Mutational analysis of a nanobody designed against an oxidoreductase

The target was an oxidoreductase from a Gammaproteobacteria bacterium.

Target sequence: MSRIILDGAITESTWTTVEAGADHSAANVLVTIDDYAADPGLQGRKDAGVWVAADDDIDRLQAHVGSLELIALHFPAFTDGRALSHATTLRMRMGYTGELRAIGDVRRDQIEHMLRCGINAFELPEGADVDAALDGLKEFSHSYQTSTNTPEPLFRKRS

Starting nanobody, numbered sequentially along the chain: QVQLQESGGGLVQAGGSLRLSCAASGNAANIIGMGWYRQAPGKEREFVAGILKNGIEAYADSVKGRFTISRDNAKNTVYLQMNSLKPEDTAVYYCAVLRPLFTGRIPMRFYWGQGTQVTVSS

The two are predicted to dock like this:
């Protein structure tokens, strides 16, 4: 299990990525586009999704976006804009409304940028401080929506 | 709810231009993307162009170089400038808006306009 940020909340996730050609019989599995396209048994499962490499051909998912509930975008490096281009294409061109999850080199200071591209789930690398990452995202959301409103501190216990 | 108000459709000769606009109002906060789809009679709805809040644009191959999408974030309005129009561009053009649902863990939702007819005569 891993802790991820999904729709602005920390969530436990049991989803695992599976390499090309590997066994994908387990529940909550993210397979390659090739494996998903080649296996009608996967296409019928609600507990199967797809992970997308930055150099994958995203157009191959067009026929499947209506039935997919989870697509993960792999960031080989946080500076790689191809994964962000995939997010834009899935959301705006293909009309995908399911969970779009960033995996791989996902850094807390990049989550705001990824959110603006339509990504709504963030799996940070092992050892990352997910609570700190969420706090940073909440600060962004608050700053974006408001001008100079500063909430009153509530750290002192009231009697 | 998001309300979408489309304008700018009509009849034009091949080679001509039209400019579509779509204003989003009502519960329009947190719109992250706006765009256009089209549907010709007897065909499936197809993507035309989209623009995210951060300014990233996407175009269908059939319209690249001829159509330009733009966005006025202050007015929550998207525009589609259509130049060098061809009879193949004849369709109902639908405004599309992408935003998260208001509450809970419900994912992104598209909202659609009623459509505006574009007819390109040869």
């Amino acid at each position: 299990m891993s802790r991820i940020i999904l729709d602005g909340a920390i969530t436990e996730s049991t989803w695992t990525t599976v390499e090309a050609g590997a066994d994908h019989s387990a529940a909550n599995v993210l397979v390659t586009i090739d494996d998903y396209a080649a296996d009608p048994g996967l296409q019928g499962r609600k507990d199967a999704g797809v992970w997308v490499a930055a150099d994958d051909d995203i157009d191959r998912l067009q026929a499947h976006v209506g039935s997919l509930e989870l697509i993960a975008l792999h960031f080989p490096a946080f500076t790689d804009g191809r994964a962000l281009s995939h997010a834009t294409t899935l959301r705006m061109r293909m009309g995908y409304t399911g969970e779009l999850r960033a995996i791989g080199d996902v850094r807390r200071d990049q989550i705001e940028h990824m959110l603006r591209c339509g990504i709504n789930a963030f799996e940070l690398p092992e050892g990352a401080d997910v609570d700190a990452a969420l706090d940073g995202l909440k600060e962004f959301s608050h700053s974006y929506q408001t001008s100079t409103n500063t909430p009153e501190p509530l750290f002192r216990k009231r009697s | 709810q998001v309300q979408l108000q489309e304008s700018g459709g009509g009849l034009v000769q091949a080679g001509g231009s039209l400019r579509l606009s779509c204003a989003a109002s009502g519960n329009a906060a947190n719109i992250i993307g706006m765009g256009w789809y089209r549907q010709a009679p007897g065909k499936e709805r197809e993507f035309v162009a989209g623009i995210l809040k951060n300014g990233i644009e996407a175009y269908a191959d059939s319209v690249k170089g001829r159509f330009t999408i733009s966005r006025d974030n202050a007015k929550n309005t998207v525009y589609l400038q259509m130049n060098s129009l061809k009879p193949e561009d004849t369709a109902v053009y639908y405004c599309a808006v992408l935003r998260p649902l208001f509450t809970g863990r419900i994912p992104m939702r598209f909202y659609w306009g009623q459509g505006t007819q574009v007819t390109v005569s040869s």

All structures and effects on binding were computed estimates, and none was measured.

In trial 1, L52Q gave a binder predicted to be poorer than the parent, here the starting design. L52 in CDR2 had rested against the target's helical residues T88, M92 and C117, whereas the mutant could not be placed reliably. This largely nonpolar patch probably suited leucine better than a polar amide.

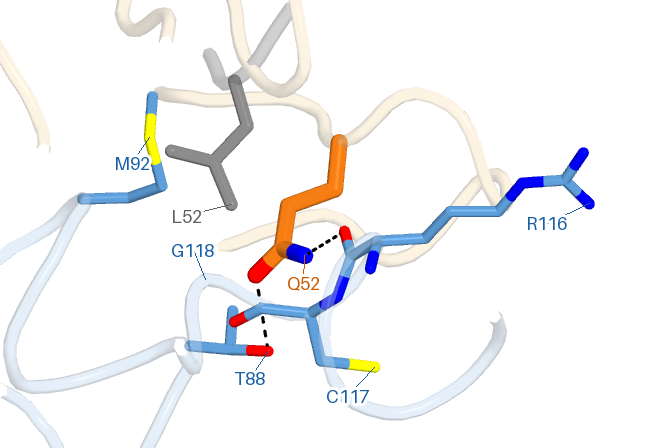
L52Q beside target T88, M92, R116, C117 and G118, with the old side chain gray, the new one orange and target residues blue. In every panel, a dashed line is a polar contact in that particular model; some don't hold up in repeat predictions, and the text doesn't count them.

Upon L98F in trial 2, the complex was predicted to form less readily. L98 in CDR3 had lain against target R91 and M92, and no dependable binding mode emerged with phenylalanine. The rigid ring may have been too bulky beside this helix.

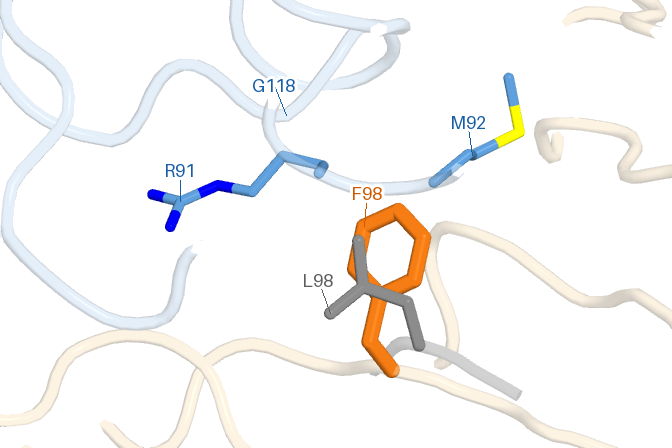
L98F beside target R91, M92 and G118.

With L52W+N54F+I56L in trial 3, the target was expected to be held more weakly. In the parent's CDR2, L52 contacted target T88, M92 and C117, N54 grazed target H113, R116 and C117, and I56 met target T88. The mutant's placement was uncertain. Two added aromatic side chains may have crowded the site, but no single mutation could be blamed.

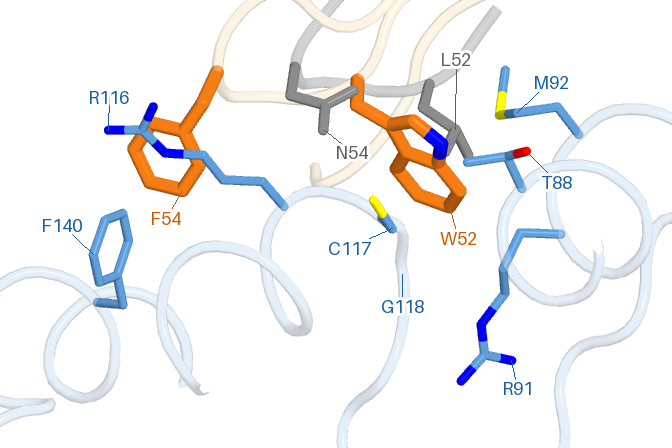
L52W+N54F beside target T88, R91, M92, R116, C117, G118 and F140.

In trial 4, N30M made little difference to predicted binding and was not kept. N30 in CDR1 had brushed target Q145, while methionine lay against target Y144 in a shifted pose. The new hydrophobic contact brought no evident net benefit.

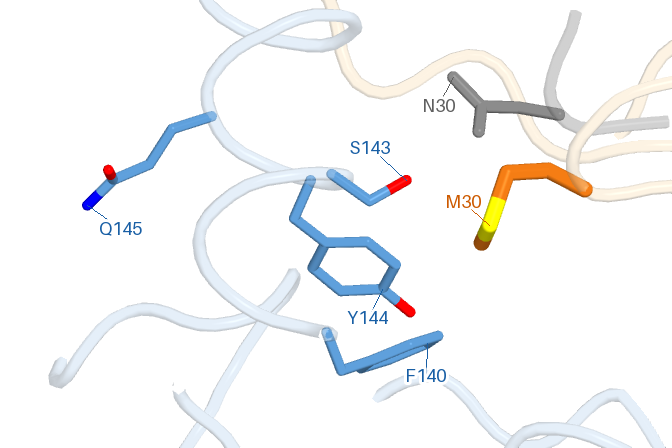
N30M beside target F140, S143, Y144 and Q145.

In trial 5, F110L lowered predicted binding. F110 in CDR3 had covered target R91 and the adjoining loop residues G95 and T97, but the mutant had no reliable pose. Leucine, although hydrophobic, probably could not replace the ring's broad, flat face.

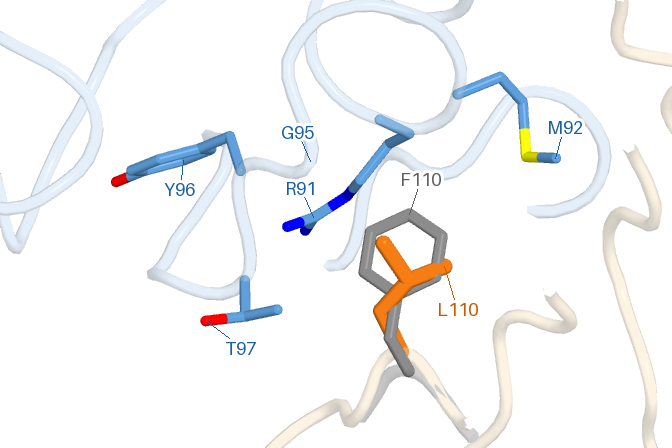
F110L, laid onto the parent's pose, beside target R91, M92, G95, Y96 and T97.

In trial 6, G35V gave a binder predicted to be better, which became the parent. G35 in CDR1 had scarcely reached target M92, whereas valine packed against it. The pose shifted, and binder L98 lost its own contact with that methionine. The small branched side chain plausibly filled space that glycine had left empty.

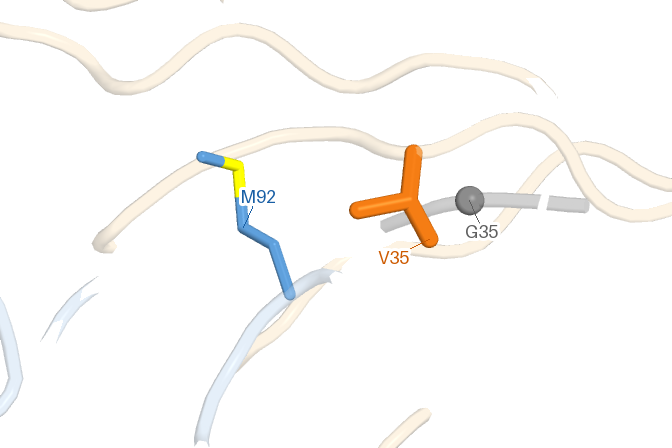
G35V beside target M92.

Upon N30I in trial 7, the complex was predicted to form about as readily, and the parent was retained. A marginal contact with target Y144 gave way to packing against target F140 and Y144 as the pose moved. As with methionine, extra nonpolar contact from this CDR1 position offered no clear advantage.

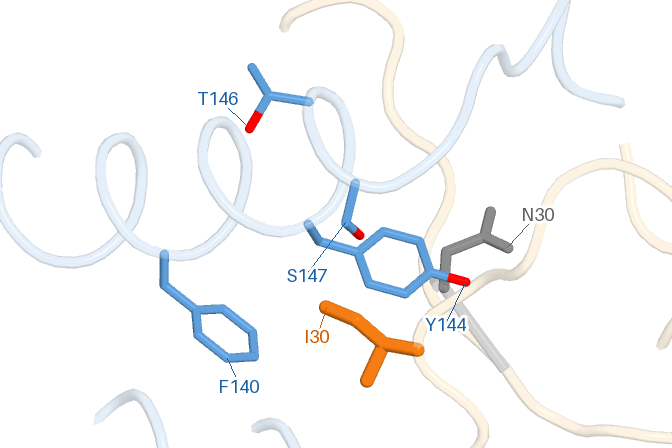
N30I beside target F140, Y144, T146 and S147.

With F110T in trial 8, the target was expected to be held far more weakly. The parent's ring lay over target G95 and T97, and the mutant could not be positioned with confidence. Threonine was presumably too short to cover the backbone exposed at this glycine.

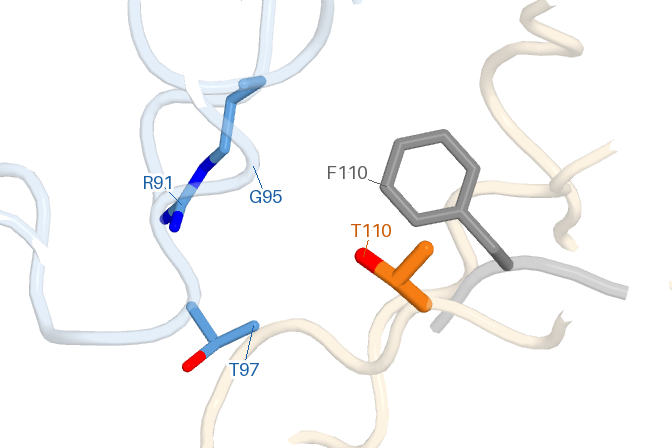
F110T beside target R91, G95 and T97.

In trial 9, F102E made the nanobody bind worse in the prediction. F102 in CDR3 had leaned on target D7, while glutamate found no consistent partner in the altered pose. Lost packing, repulsion between the acidic side chains, or both could have been responsible.

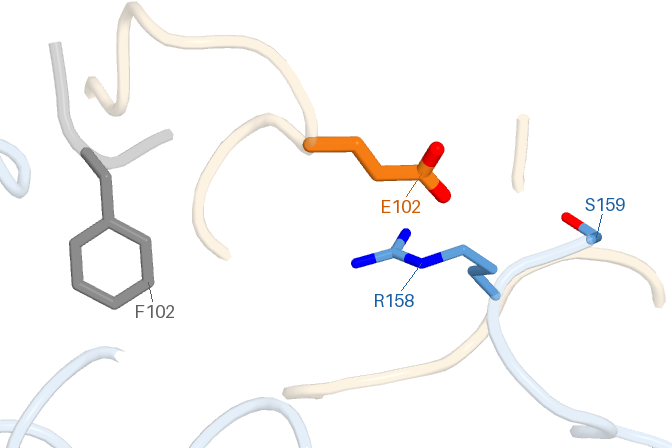
F102E, with the parent laid onto the new pose, beside target R158 and S159.

In trial 10, T103G raised predicted binding and was carried forward. This CDR3 position only skimmed target D7 both before and after, so its own contacts did not explain the gain. The pose shifted, however, bringing binder I31 and M34 against target L154, and framework N73 against target F155. Glycine's flexibility may have allowed the rearrangement.

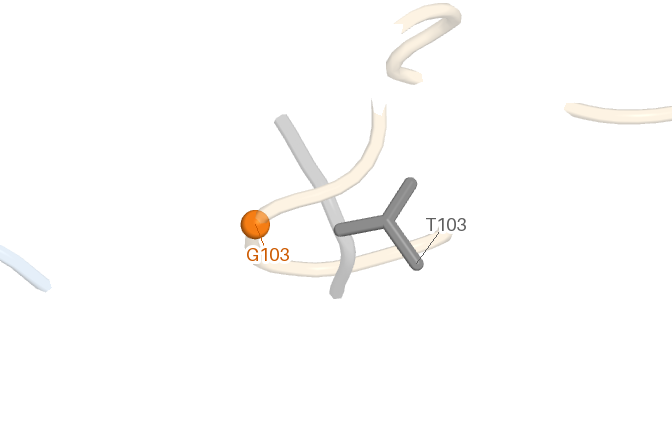
T103G, with no target residue near enough to be drawn.

In trial 11, L52Y gave a binder predicted to be far poorer than the parent. Leucine had contacted target T88 and M92, and no trustworthy pose was obtained with tyrosine. Together with L52Q, this suggested a site that tolerated neither added polarity nor a bulky polar ring.

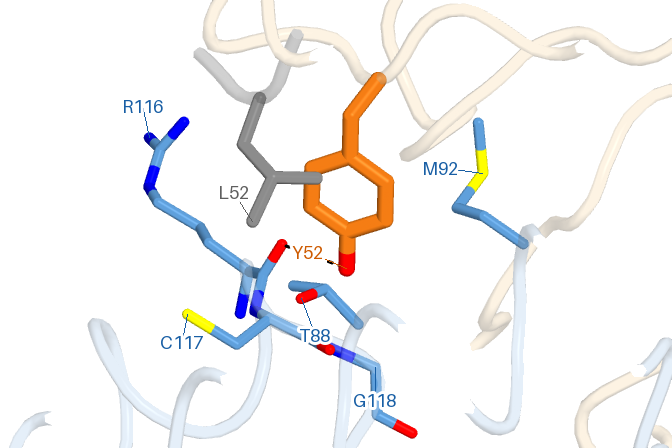
L52Y beside target T88, M92, R116, C117 and G118.

Upon F110N in trial 12, the complex was predicted to form less readily. Packing against target G95 and T97 dwindled to a glancing contact with G95. In the shifted pose, binder I31 and M34 also left target L154, and binder L52 left target T88. Hydrophobic and polar replacements alike had now fared worse, pointing to a need for the aromatic ring.

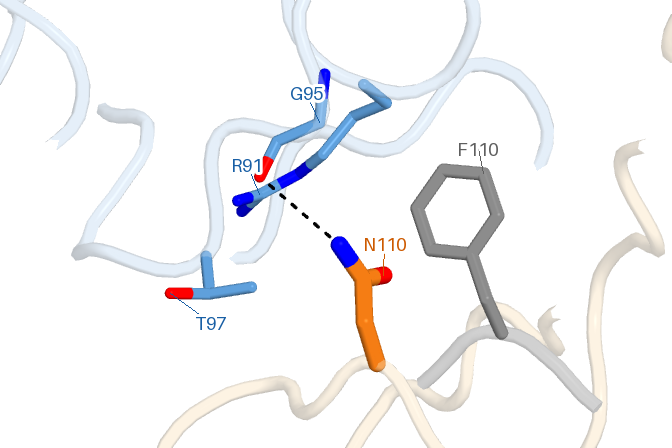
F110N beside target R91, G95 and T97.

With A28I+K53S+P107R in trial 13, the target was expected to be held more tightly, and all three mutations entered the parent. In CDR1, A28 had grazed target E152 and L154, while isoleucine made no stable contact. In CDR2, K53 had packed against target L154 and F155, while serine only brushed target R116. In CDR3, R107 kept proline's contacts with target G98 and E99, and added packing against target L6, a salt bridge to D7 and a backbone-to-backbone hydrogen bond with T97.

As the pose changed, binder R105 formed a salt bridge with target E69, binder L52 regained target C117, and framework N76 lost its contacts with target P153 and L154, including a hydrogen bond. Pairing arginines with acidic loop residues was a plausible source of the gain, although no mutation was tested alone.

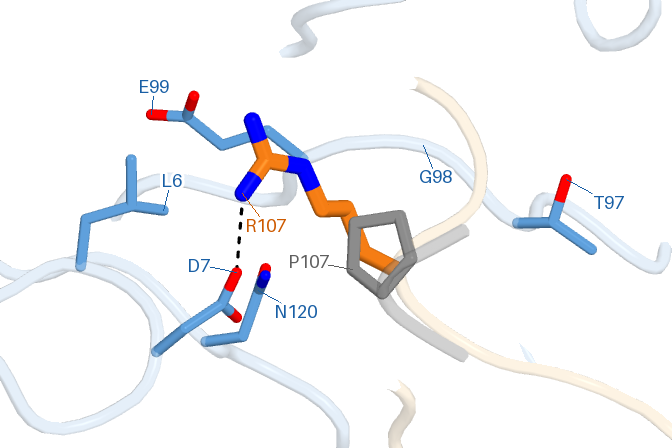
P107R beside target L6, D7, T97, G98, E99 and N120.

In trial 14, L101S made the nanobody bind better in the prediction and was kept. L101 in CDR3 had hardly touched target D7, and serine had no persistent target contact. The benefit was probably indirect, since the adjusted pose set binder I106 against target T97 and binder F110 against target M92.

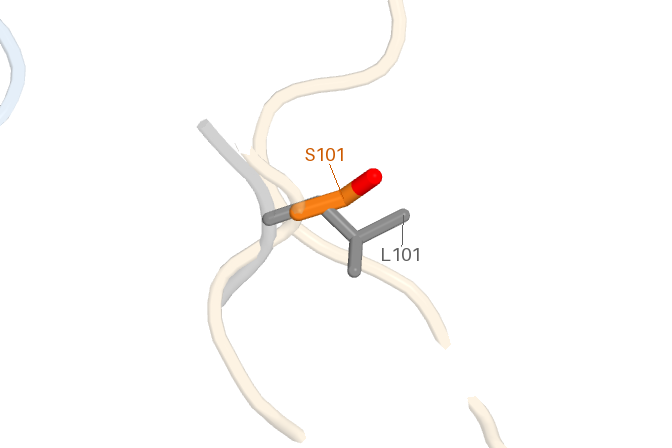
L101S, with no target residue near enough to be drawn.

In trial 15, L52Y, retried on the current parent, sharply lowered predicted binding. Tyrosine kept leucine's contacts with target T88, M92 and C117, reached target R116 and hydrogen-bonded to the C117 backbone. These additions did not explain the decline, but the pose shifted and binder I106 lost target T97. Accommodating the ring may have compromised the fit elsewhere.

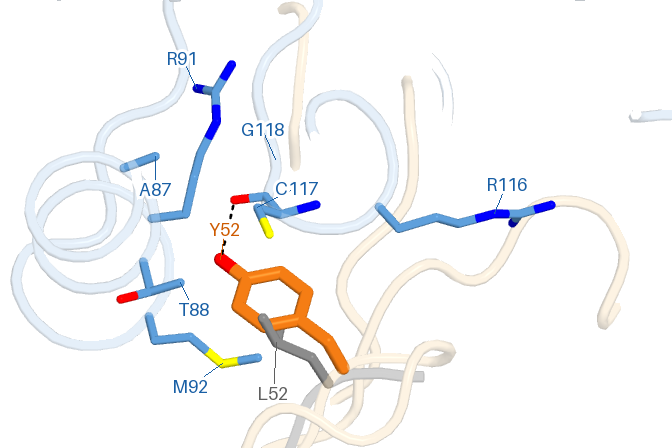
L52Y beside target A87, T88, R91, M92, R116, C117 and G118.

In trial 16, M108V gave a binder predicted to be on par with the parent and was not adopted. Valine preserved this CDR3 position's packing against target R91 and its backbone hydrogen bond with target T97, but no longer reached target G118. The pose moved, and binder F110 lost target M92. The retained backbone bond may explain why a shorter side chain was tolerated.

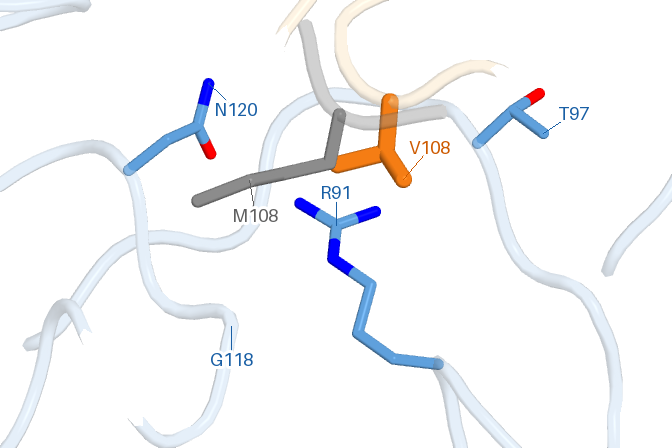
M108V beside target R91, T97, G118 and N120.

The best design was that of trial 14, carrying A28I+G35V+K53S+L101S+T103G+P107R. It was predicted to bind far better than the starting nanobody, with a confidently modelled interface.

Final sequence: QVQLQESGGGLVQAGGSLRLSCAASGNIANIIGMVWYRQAPGKEREFVAGILSNGIEAYADSVKGRFTISRDNAKNTVYLQMNSLKPEDTAVYYCAVLRPSFGGRIRMRFYWGQGTQVTVSS

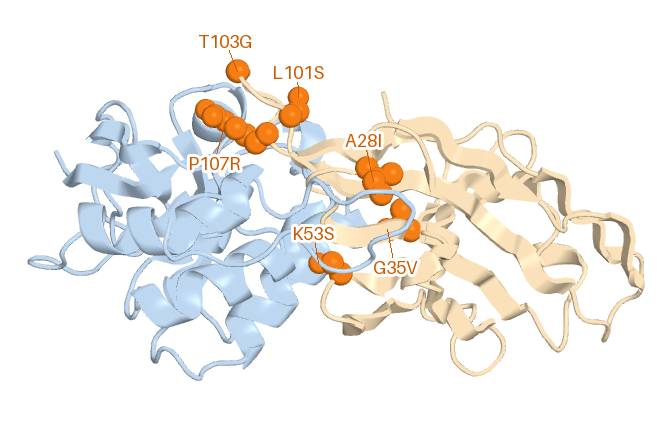
The final complex, with the target pale blue, the binder pale orange and side chains that differ from the start shown as orange spheres.

Overall, the predictions favored closely fitting hydrophobic side chains around the target's helical T88, R91 and M92: valine at binder position 35, leucines at 52 and 98, and phenylalanine at 110. Framework Y37 and F47, never varied, supplied hydrogen bonding and packing, respectively, at target M92 and R93. In the favored CDR3, R105 and R107 paired with target E69 and D7, the backbones of residues 107 and 108 bonded to target T97, and small residues occupied 101 and 103. Methionine and valine served similarly at 108, and hydrophobic residues at binder position 30, near target Y144, added no evident benefit. The predictions argued against polar or aromatic replacements for binder L52, a ring at 98, glutamate at 102 and loss of the ring at 110.